# Tuning a minibinder against ribosomal RNA large subunit methyltransferase H

The target is ribosomal RNA large subunit methyltransferase H from Syntrophobacter fumaroxidans.

Target sequence: MQIHLVFVGKTVFPDVETGIERYVSRLNHYLPTRIHYVKAEKIPPRGMESAVLEKECERILKLIGGKSNQLIVWDRTGKHLDSLEFARVLERLSNGGTGAVWMIIGGPLGISRELRDRANLVLALSEMTFPHDLARLIVAEQLYRAFTIIRGEPYHK

Starting binder: SEEREARLRELIARMAATKDEDEYDRLAEEFVAVAFELALRLSGNEELADAFENEARVLVFQGAKSLPRERMQADVEELLQAMREAAQ

In silico complex, binder last:
Amino acid sequence: MQIHLVFVGKTVFPDVETGIERYVSRLNHYLPTRIHYVKAEKIPPRGMESAVLEKECERILKLIGGKSNQLIVWDRTGKHLDSLEFARVLERLSNGGTGAVWMIIGGPLGISRELRDRANLVLALSEMTFPHDLARLIVAEQLYRAFTIIRGEPYHK
Amino acid sequence: SEEREARLRELIARMAATKDEDEYDRLAEEFVAVAFELALRLSGNEELADAFENEARVLVFQGAKSLPRERMQADVEELLQAMREAAQ
Repeated sequence: MQIHLVFVGKTVFPDVETGIERYVSRLNHYLPTRIHYVKAEKIPPRGMESAVLEKECERILKLIGGKSNQLIVWDRTGKHLDSLEFARVLERLSNGGTGAVWMIIGGPLGISRELRDRANLVLALSEMTFPHDLARLIVAEQLYRAFTIIRGEPYHK
Repeated sequence: SEEREARLRELIARMAATKDEDEYDRLAEEFVAVAFELALRLSGNEELADAFENEARVLVFQGAKSLPRERMQADVEELLQAMREAAQ
């Protein structure tokens, strides 16, 4: 099973980028994990976000094409899972012969409705709101944590 | 580059001081353009400059009108530091 992380726009804060790379490097000890960047649209004034989200959705779907076995979208409207529940989801996908999992983290404006509707699973990190760069780091850390749980390694307490 | 950094600091100070929404919007558009140019000049990378432009756009278009002046100035310094570090 391969993990494909899709980020809308580059991660610009170096300490956040370093943190993401640290956890992705650790993940690559468990399974192939790759980051993809999709070009972000220019952030508009408030109230004009839907056209931006639609264009970003088109770019994401073009990147994925027909390669996806599973599409997971990280969005505030998604389900909340604890770390054990998240690990069970990933383990079930791995044991079920899933070839590729595509995980989407949107830009500052989030994710289009079309992309959420196409997703096999929509997940939320928290009821709290996080900057999109920090959300990428949290997702990378939670993926690593999930695989330590799956492999029975000490990390999750 | 020092000129562009100084210009960004000047623009955010003027945006924080003005109560005129039209003046704010004009200053915000210039801020964003200068941020793109600075990021592009420092990094030589258009994708990275686009990403920094969008961080600048979030700062001035998505939330800045209600922020205290010292917060806006601190956010600009954080943006500038990130640009310099990313250019290494």

Every structure here is predicted, and every outcome comes from assessing the computed interface rather than from measurement.

## Design 1: A51→D/F52→W/N54→K

Problem: With the starting binder as the template, how does A51→D/F52→W/N54→K in helix 3 fare?

Solution: It comes out far behind in the prediction, with no reliable pose. In the template, binder A51 rests against target K10, binder F52 covers target V12, and binder N54 hydrogen-bonds to the target backbone at E41 and I43. Added charge or bulk may disrupt these contacts.

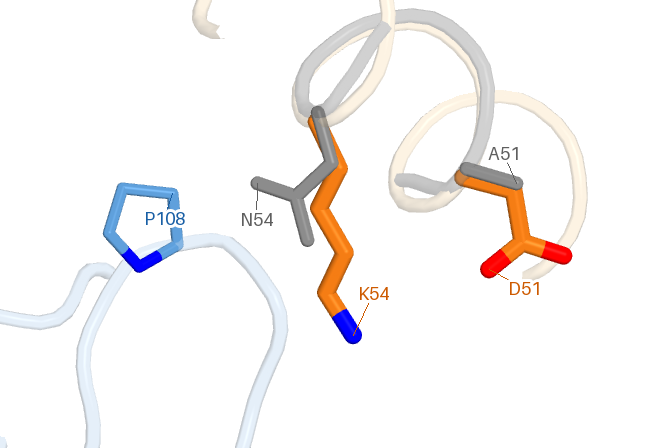
N54→K and A51→D with target P108, the old binder overlaid on the new pose (old side chains gray, new ones orange, target residues blue). These views use one predicted model apiece and draw its polar contacts as dashes; the text follows the consensus of the predictions, so the two can differ.

## Design 2: N54→E/E55→M/A82→L

Problem: What follows from N54→E/E55→M/A82→L in helices 3 and 4?

Solution: The design falls far behind and cannot be placed confidently. Glutamate lacks the hydrogen-bond donor of binder N54, methionine cannot replace binder E55's bond to target H132, and leucine might crowd target F13. Any of these could contribute.

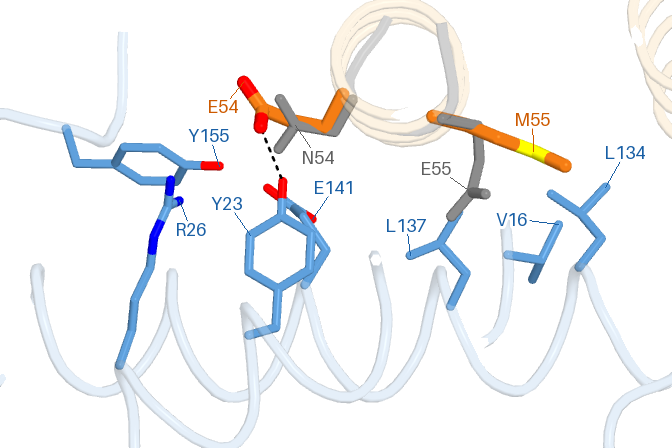
N54→E and E55→M, with the old binder overlaid on the new pose and target residues including V16, Y23 and L134.

## Design 3: A51→G/F52→Y/L80→I

Problem: How does A51→G/F52→Y/L80→I in helices 3 and 4 compare?

Solution: It finishes about level, so the template stays. Binder Y52 keeps the packing against target V12 and adds a hydrogen bond to its backbone, while binder G51 loses target K10. Binder position 80 stays off the interface. Gains and losses may cancel.

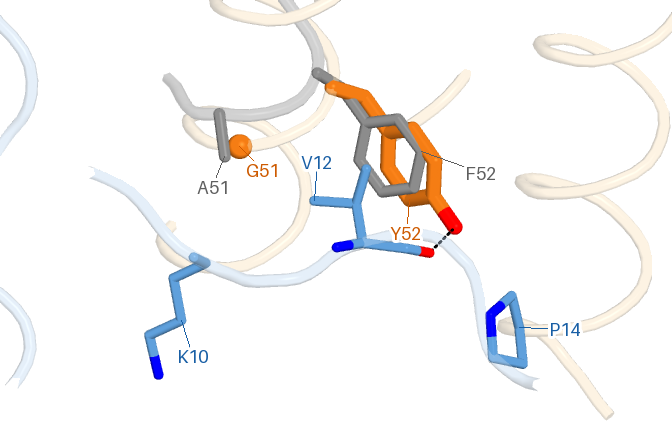
F52→Y and A51→G with target K10, V12 and P14.

## Design 4: N54→Q/K65→R/A82→L

Problem: Where does N54→Q/K65→R/A82→L in helices 3 and 4 land?

Solution: Far behind, without a dependable pose. Glutamine lengthens the amide side chain that bonds to the target backbone, and leucine adds bulk beside target F13. Binder K65 has no stable contact in the template. This design alone cannot separate their effects.

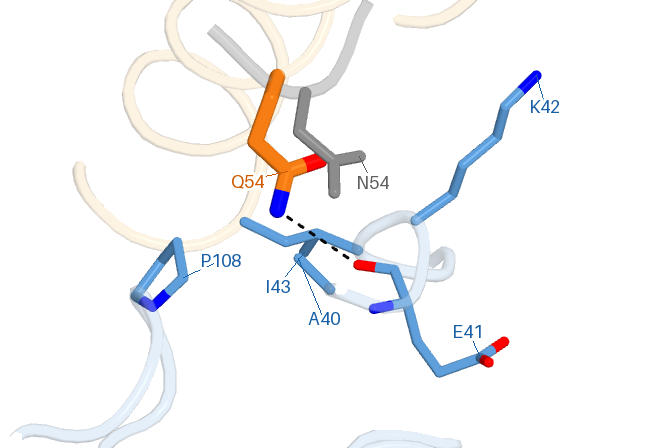
N54→Q with target A40 through I43 and P108.

## Design 5: F52→Y

Problem: What does F52→Y in helix 3 do alone?

Solution: It puts the design far behind in the prediction and leaves the pose uncertain. The ring facing target V12 gains only a hydroxyl, which design 3 tolerates. Tyrosine's fit therefore seems to depend on the accompanying mutations.

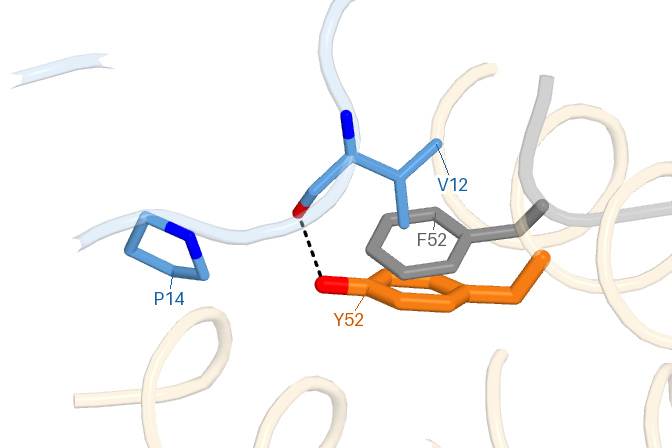
F52→Y with target V12 and P14.

## Design 6: D50→E/N54→E/A82→L

Problem: How does D50→E/N54→E/A82→L in helices 3 and 4 perform?

Solution: It trails by a wide margin, with no trustworthy placement. Binder D50 only grazes target K39 in the template. The other two mutations recur from design 2, making the lost amide and the bulk beside target F13 plausible causes.

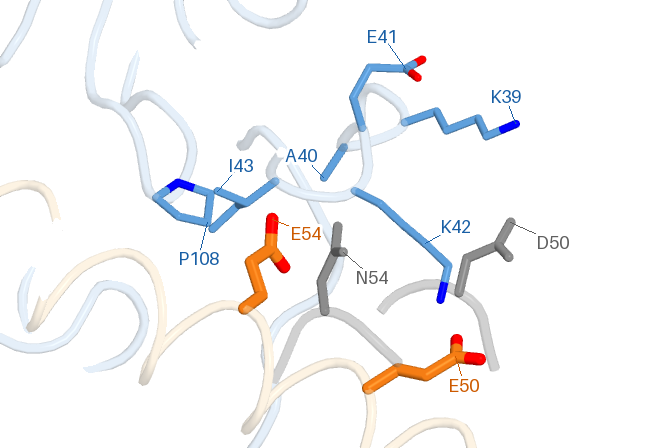
N54→E and D50→E with target K39 through I43 and P108.

## Design 7: N54→Q

Problem: What happens with only N54→Q in helix 3?

Solution: The prediction is roughly a tie, and the template stays. Binder Q54 preserves the backbone hydrogen bonds to target E41 and I43, while shifting some packing from target K42 to A40. Either amide apparently serves, so design 4's drop likely involves its other mutations.

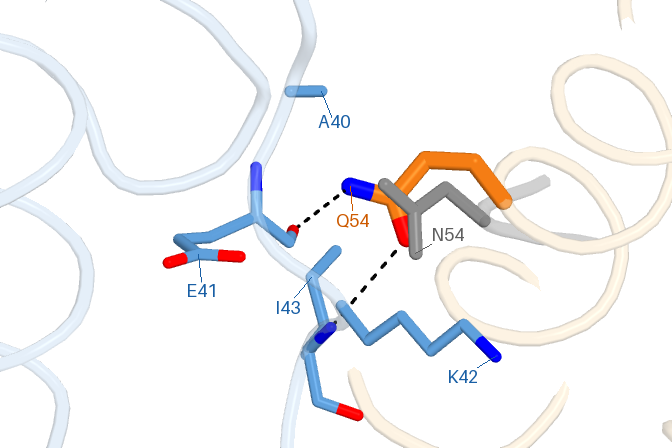
N54→Q with target A40, E41, K42 and I43.

## Design 8: V32→A/N45→D/A87→S

Problem: How does V32→A/N45→D/A87→S, spanning helix 2, a loop and helix 4, fare?

Solution: It comes out ahead and becomes the template. Binder D45 brings a negative charge into glancing contact with target K10, and binder F61 gains packing against target P44. Binder positions 32 and 87 make no lasting contact. Charge attraction or a subtle helix adjustment could contribute.

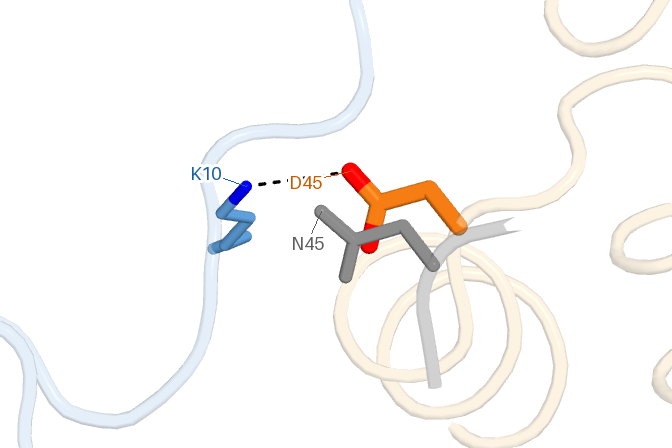
N45→D with target K10.

## Design 9: N54→Q/F61→Y/R69→E

Problem: What is the effect of N54→Q/F61→Y/R69→E in helices 3 and 4?

Solution: The design runs about even and is not kept. Binder Q54 bonds to the backbone of target E41 but no longer I43. Binder Y61 adds target I43 to its packing against P44 and P45, perhaps offsetting that loss. Binder position 69 remains off the interface.

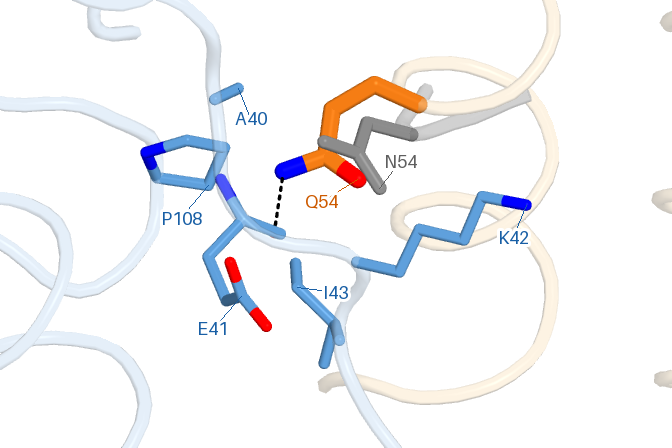
N54→Q with target A40 through I43 and P108.

## Design 10: A51→I/N54→E/F61→Q

Problem: Where does A51→I/N54→E/F61→Q in helix 3 finish?

Solution: Far behind the template, with no convincing pose. Isoleucine adds branched bulk beside target K10, and glutamine removes the ring lying against target P44 and P45. N54→E again accompanies a large drop, though it is not isolated.

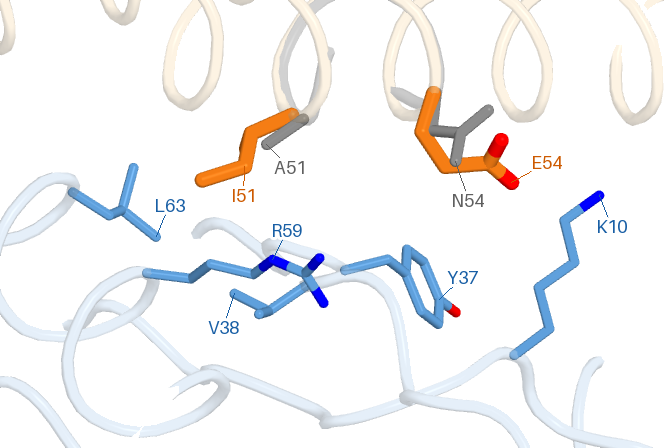
N54→E and A51→I, with the old binder overlaid on the new pose and target residues including K10, Y37 and V38.

## Design 11: F52→Y/N54→Q/F61→Y

Problem: How does F52→Y/N54→Q/F61→Y in helix 3 compare?

Solution: It edges slightly ahead and becomes the template. Binder Y52 hydrogen-bonds to the backbone of target V12, and binder Q54 to that of target E41. Binder Y61 leaves the target prolines for I43, E49 and L109, hydrogen-bonding to E49. The hydroxyl bonds may outweigh binder E47's lost salt bridge to target K10. Comparison with design 9 suggests Y52 helps here, although that design also differs at position 69.

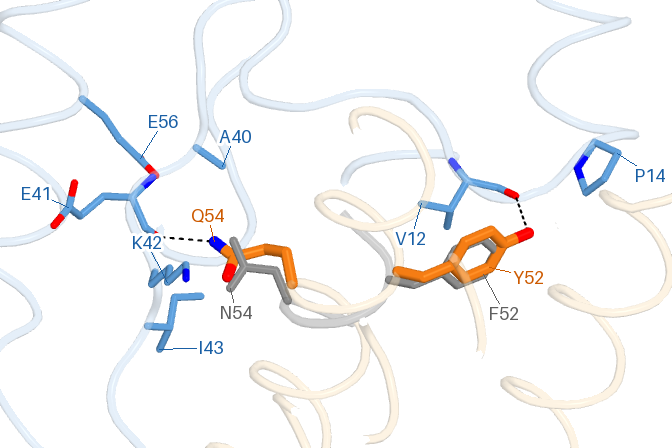
N54→Q and F52→Y with target residues including V12, P14, E41 and I43.

## Design 12: A28→G/R41→A/L80→R

Problem: What results from A28→G/R41→A/L80→R in helices 2 and 4?

Solution: Essentially no change, so the template stays. Binder G28 lacks the methyl group that meets target P45, but binder E29 picks up contact with that proline, possibly compensating. Binder positions 41 and 80 have no consistent target contact before or after.

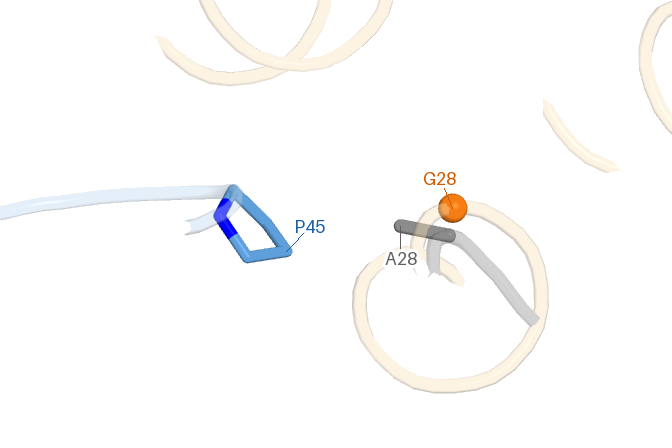
A28→G with target P45.

## Design 13: E29→F

Problem: How does E29→F in helix 2 perform?

Solution: It comes out behind in the prediction. Binder E29 brushes target P44 and P45, whereas phenylalanine finds no stable partner. Contacts appear elsewhere, so the interface does not readily explain the drop. An exposed hydrophobic ring is one possibility.

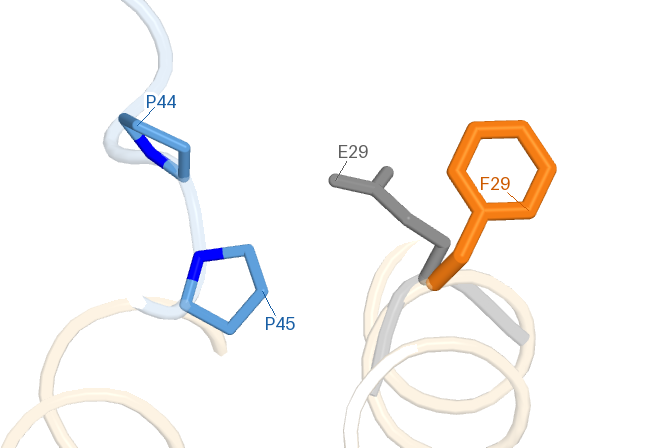
E29→F with target P44 and P45.

## Design 14: D22→A/A35→M/D75→K

Problem: What does D22→A/A35→M/D75→K in helices 2 and 4 do?

Solution: It moves ahead and becomes the template. Binder K75 just reaches target F13, while binder positions 22 and 35 stay off the interface. Binder E47 regains its salt bridge to target K10, and binder Q54 trades its hold on target E41 and I43 for packing against P108. These mixed changes leave the cause unclear.

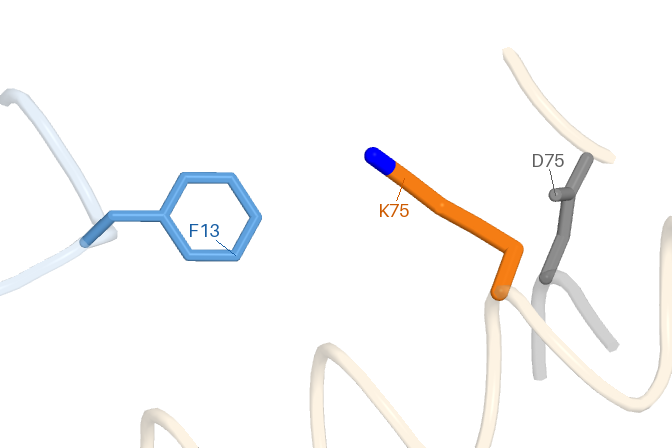
D75→K with target F13.

## Design 15: A64→E

Problem: Where does A64→E in helix 3 land?

Solution: Slightly ahead in the prediction, and it is kept. Both side chains lie against target R46. Glutamate plausibly complements the arginine's positive charge, although no salt bridge between them is modelled.

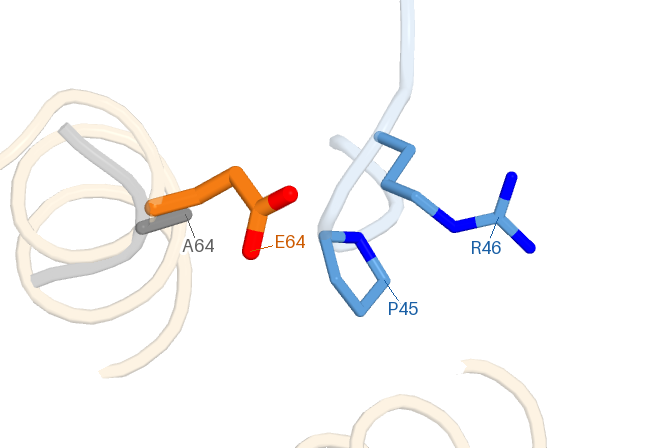
A64→E with target P45 and R46.

## What this target wants from a binder

Design 15 is the overall best, far ahead of the start in the prediction and with a confidently modelled interface. It carries the mutations of designs 8, 11, 14 and 15.

Final binder: SEEREARLRELIARMAATKDEAEYDRLAEEFAAVMFELALRLSGDEELADAYEQEARVLVYQGEKSLPRERMQAKVEELLQAMREASQ

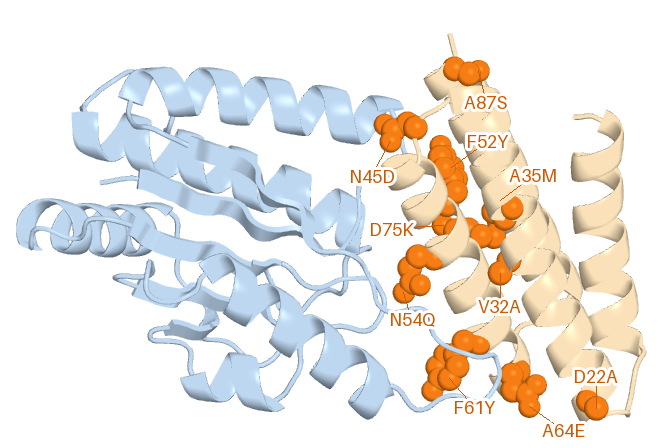
The final complex, with the target pale blue, the binder pale orange and side chains that differ from the start as orange spheres.

The predictions favor an interface centered on binder helix 3. Position 54 suits an amide, N or Q. In the final model, binder Q54 again bonds to the backbone of target E41, and binder R57 to that of target I43. Aromatic binder residues at 52 and 61 cover target V12 and I43 respectively, and binder V58 meets target P108 and L109. Small alanines at binder 51 and 82 fit against target K10 and F13.

Around this center, the favored design supplies complementary charges. Binder D45 and E47 pair with target K10, binder E53 with target K42, and binder K65 with target E49, while binder E21, D25 and E64 surround target R46.

The predictions disfavor phenylalanine at binder 29, and F52→Y alone on the starting binder. They also argue against charge at binder 54 and larger side chains at 51 or 82, although those warnings rest only on combined mutations.